Student: The target is a GIY-YIG nuclease family protein from Alphaproteobacteria: MPREARKAAVNAYKDRAVEAGIYAIRCAATGETWVGGAPDLPAIRNRLWFTLRLGTNTHRTLQDAWNRHGADAFAFEIVERLDEEASGYVRDRAMREHLTRWADRLGAVRI

The starting binder is an antibody Fv: VH: QVQLVQSGAEVKKPGSSVKVSCKASGGTFSNYVIHWVRQAPGQGLEWIGRIFPPKDIPNYNQKFKGRATITADKSTSTAYMELSSLRSEDTAVYYCARGDFIVKAAFAYWGQGTLVTVSS VL: QIQLTQSPSSLSASVGDRVTITCSASSSGIRFYWYQQKPGKAPKAWIYYADMLESGVPSRFSGSGSGTDYTLTISSLQPEDFATYYCQQQKRTLSTFGGGTKVEIK

Predicted starting complex, target first:
């Protein structure tokens, strides 16, 4: 890979729009729903699915349901993307407030 | 494109049973919950129950436990709802509907409905 | 099982009116939806997660509420909005519908 192309690829990744927001995970077999917030929604999906597949996810009820019903019963959904103009403390506070509202709205366990 | 096609209208006598089918096409059958909903003439919607085909475990509205049986056949992408001990008040249009566990879980896809008439 | 009490059961309104329909749940922790149904047709998903419009739903429709109390509002009623509207809840593997609200021309 040419040096210029590799450097451009690294810079494009670092400059990509980060999708902060609220996500939900659902088990279709049980109807159970979990919600969380993340500063980078694609990254959290990959981490969650990876740890669930390994059996090392730290959210006990989520890992237990995954172990019982398998990956094909589960879906990840972005339920809200937060304003990209906000960052730091403002975004983190907004994230917690929105997470509370989504947990109520979906009848979900917060993770 | 997802389509749900139901079996044809039925006329039944009180005390008998009816089995309505719902064939899904245009998507993966085994990844989605299939719901059954009925509507008596001039009346509202009534949820009967659901099935998640990979686990083949149905869940029912308490009102219909003991009379309704919901099953699925993954090889034919078909769900079934059987209602036994039919009474005149069971006269209704019976719908199947598909929830989408990935996006919204709203009942986004509905069958055309099956009229079941229970009369002597 | 969770009961949904939908009110009113029917209403008469003129084109341009603001219409409000309410739905009260016997318990919280639910996912909440609205459906529109016209005579002789299957219901259509209309509003999901209490306040999010399905694709193609006009912006004059809005949903609000949380917990046990939910509202559907039509800001300026149009001729195509005369229909029956149903609320629905989903919790775990179970669901119920409200009794419906028939919106009729005055």
């Amino acid at each position: 890979m040419p040096r210029e192309a590799r450097k451009a690829a690294v810079n494009a990744y670092k400059d990509r729009a980060v999708e902060a927001g609220i996500y939900a995970i659902r088990c279709a077999a049980t109807g159970e729903t979990w919600v969380g917030g993340a500063p980078d929604l694609p990254a959290i999906r990959n981490r969650l699915w990876f740890t669930l597949r390994l059996g090392t996810n730290t959210h006990r009820t989520l890992q237990d349901a995954w172990n019982r019903h398998g990956a094909d019963a589960f879906a990840f959904e972005i339920v809200e993307r937060l304003d990209e103009e906000a960052s730091g403390y403002v975004r983190d506070r907004a994230m917690r407030e929105h997470l509370t509202r989504w947990a109520d709205r979906l009848g979900a366990v917060r993770i | 494109q997802v389509q749900l096609v139901q079996s044809g209208a039925e006329v039944k006598k009180p005390g008998s049973s009816v089995k309505v089918s719902c064939k899904a096409s245009g998507g993966t059958f085994s990844n989605y919950v299939i719901h059954w909903v009925r509507q008596a003439p001039g009346q509202g919607l009534e949820w009967i129950g659901r099935i998640f085909p990979p686990k083949d475990i149905p869940n029912y509205n308490q009102k219909f436990k003991g009379r309704a049986t919901i099953t699925a056949d993954k090889s034919t992408s078909t769900a079934y709802m059987e209602l036994s001990s039919l009474r005149s008040e069971d006269t209704a249009v019976y719908y199947c509907a598909r929830g989408d566990f990935i996006v919204k879980a709203a009942f986004a896809y509905w069958g055309q409905g099956t009229l079941v008439t229970v009369s002597s | 099982q969770i009961q949904l009490t939908q009110s009113p059961s029917s209403l008469s309104a003129s084109v341009g009116d603001r219409v409000t329909i309410t739905c009260s749940a016997s318990s919280s922790g639910i996912r909440f939806y609205w459906y529109q149904q016209k005579p002789g047709k299957a219901p259509k998903a209309w509003i999901y997660y209490a306040d999010m419009l399905e694709s193609g739903v006009p912006s004059r429709f809005s949903g609000s509420g949380s917990g046990t109390d939910y509202t559907l509002t039509i800001s300026s009623l149009q001729p195509e909005d005369f229909a029956t509207y149903y609320c629905q809840q989903q919790k775990r593997t179970l669901s119920t519908f409200g009794g419906g609200t028939k919106v009729e021309i005055k």

How does it sit on the target?

Tutor: The structures and binding effects here are plausible, but all are computed rather than measured. H: and L: mark the binder's heavy and light chains, each numbered sequentially, and target residues have no prefix.

In CDR-H2, H:R50 and H:K55 hydrogen-bond to the backbones of A28 and H69, respectively, while H:F52 covers A28, A29 and A73. In CDR-H3, H:F101 lies against A28, A73, F74 and A75, and H:I102 also meets A75.

On the light chain, L:Y49 rests on the helix carrying W102, R105 and L106, where L:M52 touches W102 and L:D51 forms a salt bridge with R105. L:R31 hydrogen-bonds to T33, close to the like charge of R26. L:R92 pairs with E32, and L:T93 contacts T30. This design is our first reference, and each variant builds on the best so far.

Student: What happens with F to L at position H:52 and I to Y at position H:102?

Tutor: The pair is computed to be unfavorable. The original residues cover the target's alanines at 28, 29, 73 and 75, but the variant cannot be placed reliably, so its contacts are unknown. Either the lost ring at H:52 or the added bulk at H:102 could be responsible.

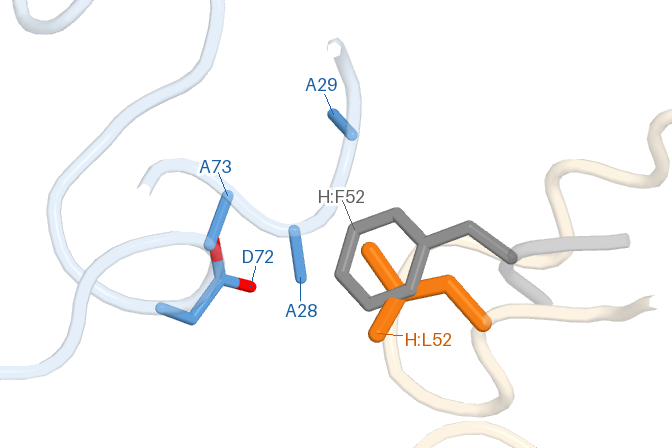
F to L at position H:52, with the old side chain gray, the new one orange, and target residues A28, A29, D72 and A73 blue. The close-ups each come from a single predicted structure, whose polar contacts are dashed; a bond that most other predictions lack is treated as absent in the text.

Student: And D to R at position L:51 with R to K at position L:92?

Tutor: This variant is predicted to bind far more weakly. Both positions form salt bridges in the reference, L:D51 with R105 and L:R92 with E32. The new pose is uncertain. An arginine facing R105 might be repelled, and lysine might reach E32 less well, but the effects cannot be separated.

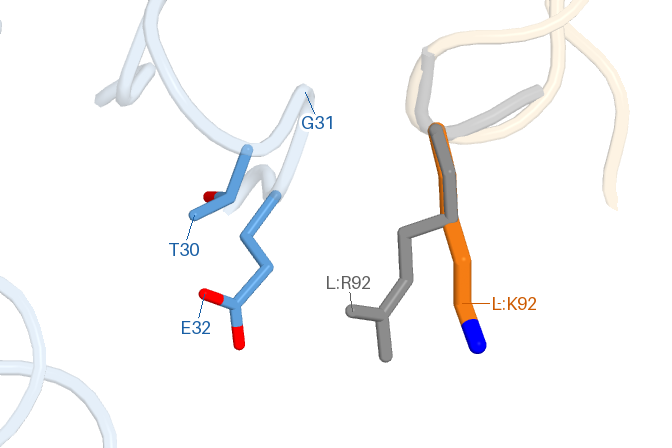
R to K at position L:92, overlaid on the reference pose near target T30, G31 and E32.

Student: What about F to V at position H:52 alone?

Tutor: The modelled interface deteriorates, and no dependable pose emerges. Valine is short and branches near the backbone, so it probably cannot cover A28, A29 and A73 as a flat ring does.

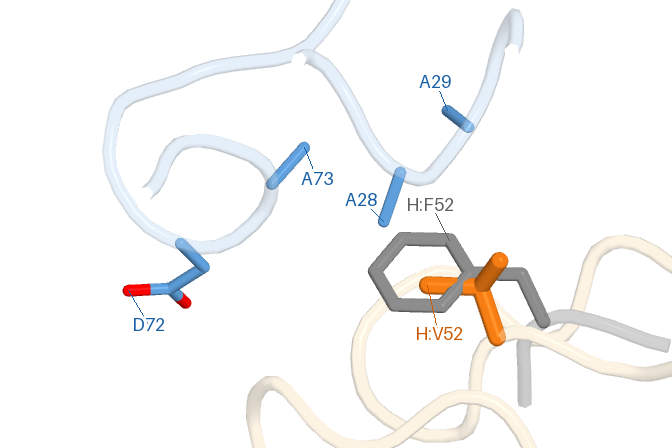
F to V at position H:52, beside target A28, A29, D72 and A73.

Student: How does R to K at position H:50 fare?

Tutor: It is computed to be strongly unfavorable. The charge is unchanged, which suggests that the bond to the A28 backbone depends on arginine's reach and its planar array of hydrogen-bond donors. Where the lysine sits remains unresolved.

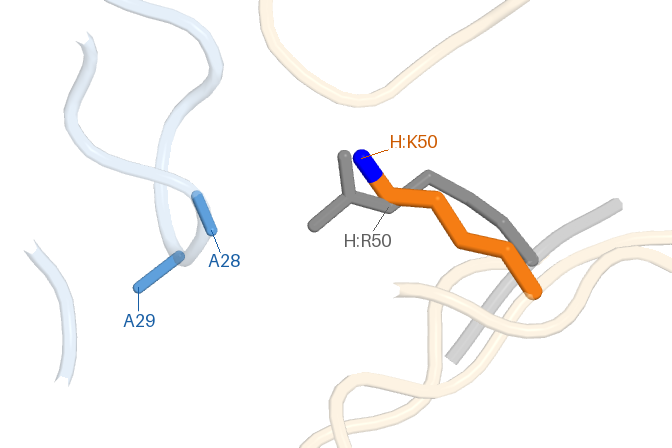
R to K at position H:50, near target A28 and A29.

Student: And F to M at position H:52?

Tutor: The variant is predicted to bind more weakly, and its placement is unclear. Methionine is hydrophobic and fairly large, yet it falls short as valine does. The small methyl groups of the alanine patch may be better matched by a rigid aromatic face.

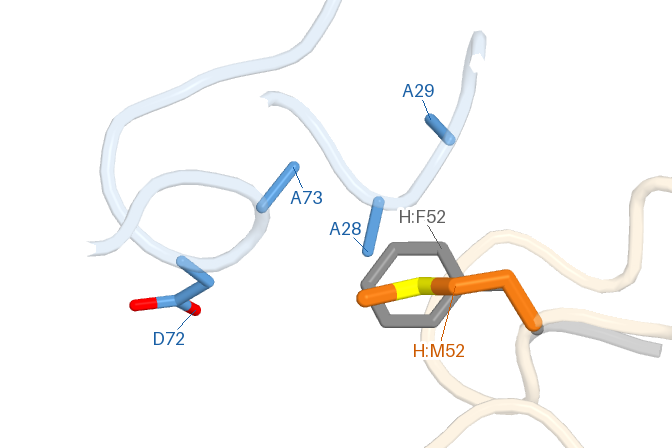
F to M at position H:52, with target A28, A29, D72 and A73.

Student: What does K to Q at position H:55 do?

Tutor: The modelled interface improves greatly, and this becomes the reference. Like lysine, glutamine lies against H69 and hydrogen-bonds to it. Elsewhere, the H:I102 backbone gains a hydrogen bond to R26, while H:F101 leaves A28 and A75. A neutral amide may let the loops settle better in this setting, though the local contacts hardly explain so large a gain.

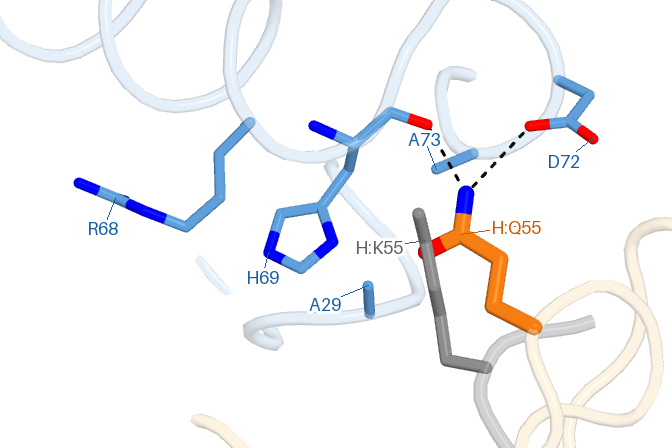
K to Q at position H:55, among target A29, R68, H69, D72 and A73.

Student: What about V to I at position H:103?

Tutor: That mutation is computed to be unfavorable. Valine fits against A24, I25, R26 and E77. Isoleucine trades R26 for A75, while H:Q55 loses its packing against H69 and L:R31 its bond to T33. The extra carbon may nudge the binder out of a snug fit.

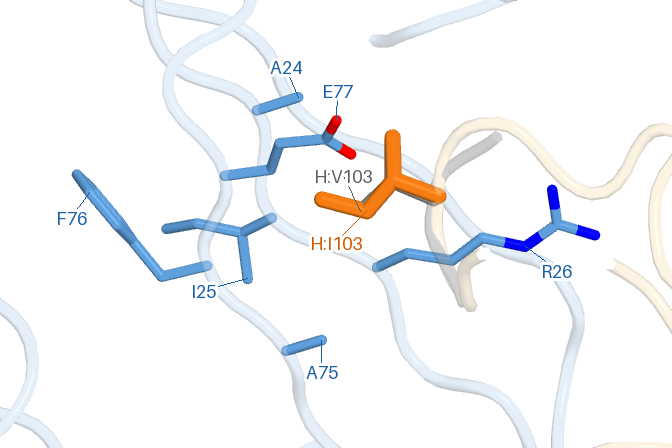
V to I at position H:103, against target A24, I25, R26, A75 and E77.

Student: Suppose we combine F to K at position H:52 with V to K at position H:103?

Tutor: The modelled interface deteriorates sharply. Both original side chains make close nonpolar contacts, one on the alanine patch and one around A24 and I25. Burying charges there is probably costly, but without a trustworthy pose, that remains an inference about the pair.

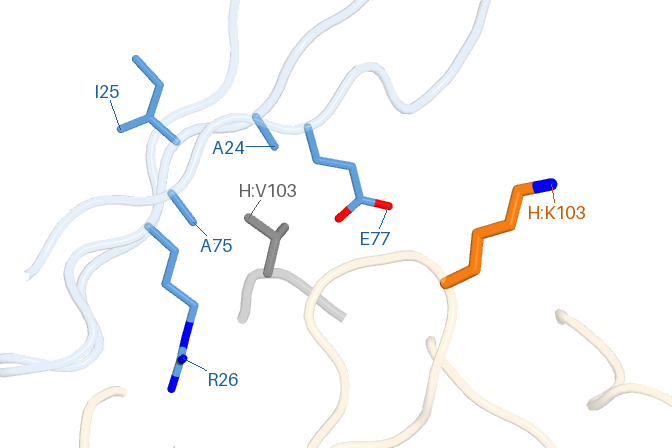
V to K at position H:103, overlaid on the reference pose near target A24, I25, R26, A75 and E77.

Student: And I to Y at position H:57?

Tutor: This one is predicted to bind more weakly. Neither residue touches the target consistently, but the bond from the H:I102 backbone to R26 disappears. The effect seems indirect, and the contacts do not show how it arises.

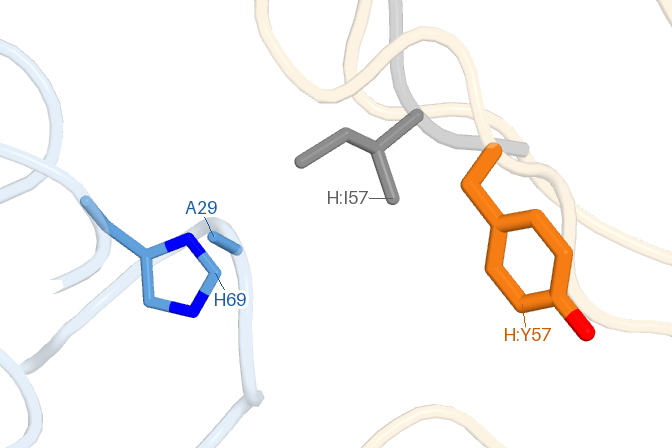
I to Y at position H:57, with target A29 and H69.

Student: What comes of F to S at position H:101?

Tutor: It is computed to be favorable and is carried forward. In the reference, the phenylalanine no longer has a lasting contact, whereas serine hydrogen-bonds to E77. H:I102 also gains contact with A28, and L:R31 meets R26 and bonds to the L106 backbone. A small hydroxyl with a partner seems more useful here than an idle ring.

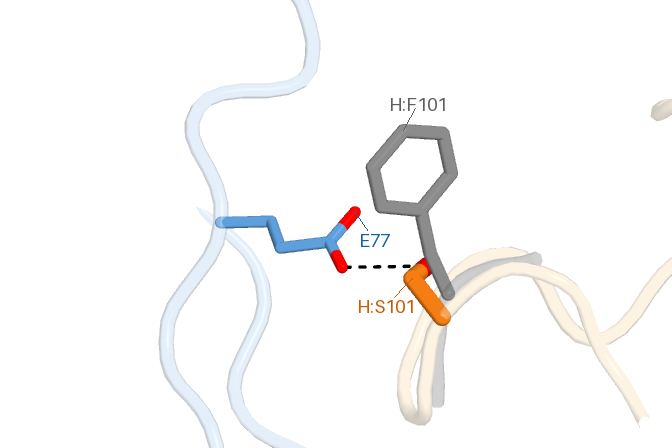
F to S at position H:101, beside target E77.

Student: How about V to I at position H:33 with A to D at position H:105?

Tutor: The modelled interface improves, and both mutations join the reference. Alanine only grazes R26, but aspartate forms a salt bridge with it. H:33 stays marginal, brushing R26 instead of A28. Meanwhile H:Q55 shifts from the H69 backbone to D72 and A73, and H:F52 gives up A29 and A73. The salt bridge is an appealing explanation, since R26 lies near binder arginines, but neither mutation is tested alone.

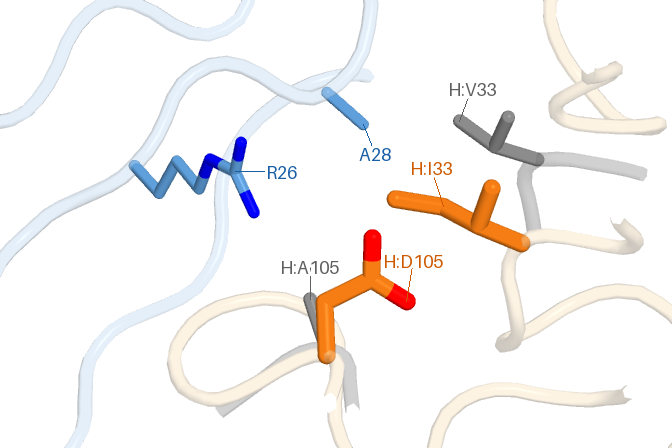
A to D at position H:105 and V to I at position H:33, near target R26 and A28.

Student: What about V to A at position H:103 with D to S at position H:105?

Tutor: Together they are computed to be highly unfavorable. Alanine keeps contact with E77 and bonds to it through the backbone, but loses A75. Serine reduces the R26 salt bridge to a hydrogen bond, and the L:R92 backbone lets go of R26. New contacts at A28, H69 and A73 apparently do not compensate. Lost packing, lost charge or both could matter.

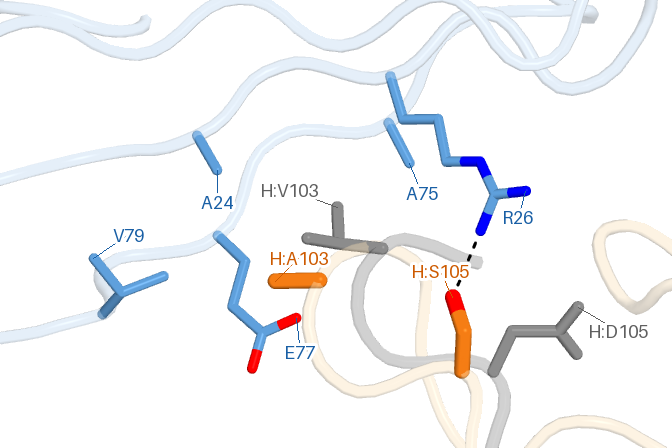
V to A at position H:103 and D to S at position H:105, with target A24, R26, A75 and E77.

Student: And Y to V at position L:49?

Tutor: Predicted binding is about the same, so the reference stands. Tyrosine spans W102, R105 and L106, while valine reaches only R105, and L:M52 also loses W102. However, H:K104 gains a salt bridge with E77 and H:F52 regains A73, which may offset the losses.

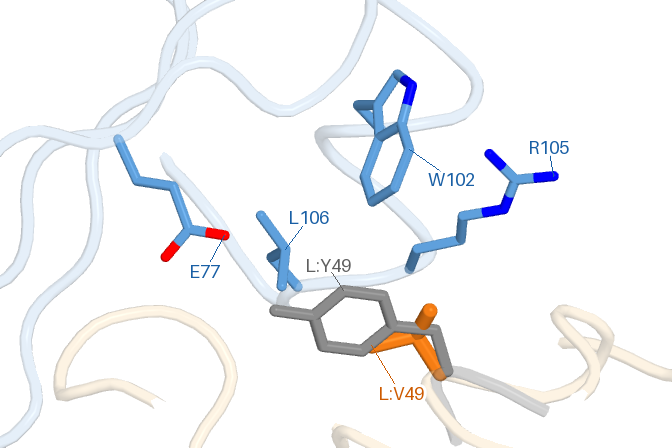
Y to V at position L:49, with target E77, W102, R105 and L106.

Student: What happens with R to M at position H:50 and R to W at position L:31?

Tutor: The variant is predicted to bind much more weakly, although it removes positive charges near R26. Methionine cannot supply arginine's bond to the A28 backbone. Tryptophan retains the contacts with R26 and L106 but touches T33 without hydrogen-bonding to it. The H:D105 salt bridge also goes. These polar links seem to outweigh any relief from repulsion, though each mutation's share is unknown.

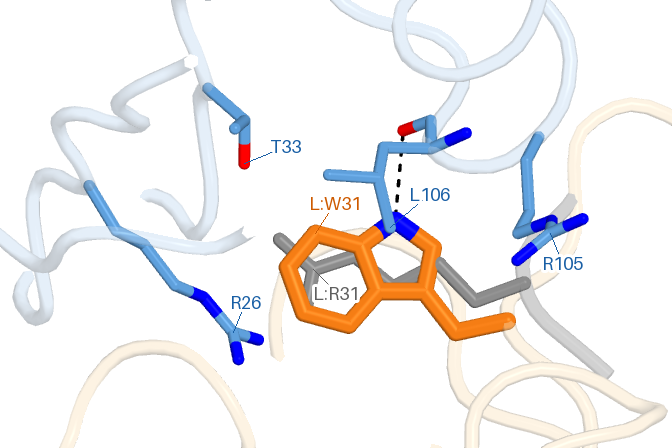
R to W at position L:31, among target R26, T33, R105 and L106.

Student: How does F to W at position H:52 compare?

Tutor: It is computed to be roughly neutral, and phenylalanine stays. Tryptophan extends the contact from A28 to A29, D72 and A73, but H:Q55 loses its hold on the latter two. The side chains may compete for the same surface. Tolerance of tryptophan also fits a preference for an aromatic ring here.

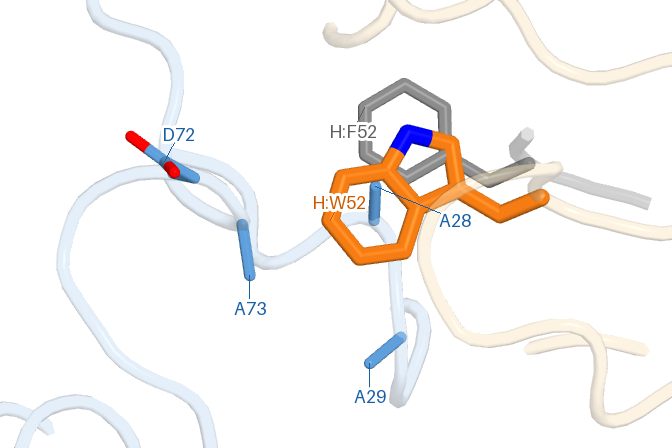
F to W at position H:52, beside target A28, A29, D72 and A73.

Student: And Q to K at position H:55 with I to Y at position L:30?

Tutor: The modelled interface neither improves nor deteriorates appreciably, so the reference is kept. Lysine loses A29 but retains A73, bonds to the H69 backbone and replaces glutamine's hydrogen bond to D72 with a salt bridge. Either residue at L:30 only skims the target near D104. The salt bridge, absent from the starting design, may explain why lysine is acceptable now, although the tyrosine could also contribute.

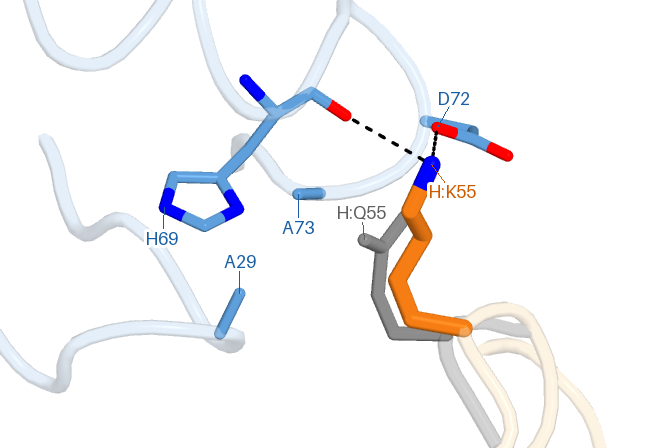
Q to K at position H:55, near target A29, H69, D72 and A73.

Student: Which design ranks best overall?

Tutor: It is the current reference: VH: QVQLVQSGAEVKKPGSSVKVSCKASGGTFSNYIIHWVRQAPGQGLEWIGRIFPPQDIPNYNQKFKGRATITADKSTSTAYMELSSLRSEDTAVYYCARGDSIVKDAFAYWGQGTLVTVSS VL: QIQLTQSPSSLSASVGDRVTITCSASSSGIRFYWYQQKPGKAPKAWIYYADMLESGVPSRFSGSGSGTDYTLTISSLQPEDFATYYCQQQKRTLSTFGGGTKVEIK

It carries V to I at position H:33, K to Q at position H:55, F to S at position H:101 and A to D at position H:105. It is predicted to bind far more tightly than the start, and its interface is modelled with confidence.

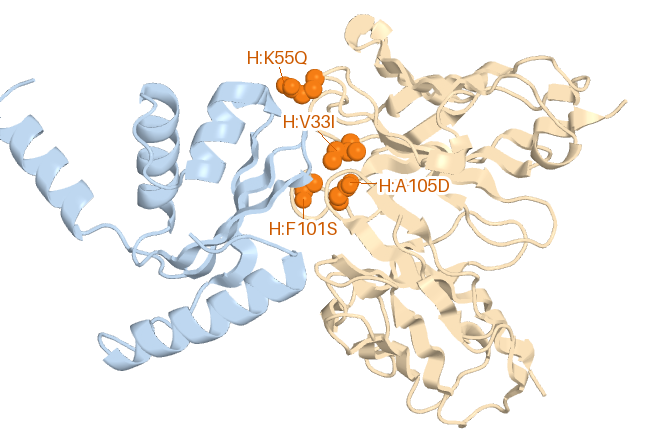
The whole final complex, with the target pale blue, the binder pale orange and the side chains that differ from the start as orange spheres.

Student: So what does this target want from a binder?

Tutor: The predictions favor arginine at H:50 to reach the A28 backbone, an aromatic ring at H:52 over the alanines, and a compact valine at H:103 against the strands. Around these they favor polar partners: serine at H:101 for E77, glutamine at H:55 near H69 and D72, though its advantage may depend on context, and, on evidence from paired mutations, aspartate at H:105 for R26.

On the light chain, they support keeping L:R31 for T33, L:D51 for R105 and L:R92 for E32, again judging from pairs, while L:49 tolerates a smaller side chain. They argue against nonaromatic replacements at H:52, extra bulk at H:57 or H:103, and lysines on the nonpolar contacts. Even a swap that keeps the charge is best avoided at H:50, where the side chain's shape appears to matter.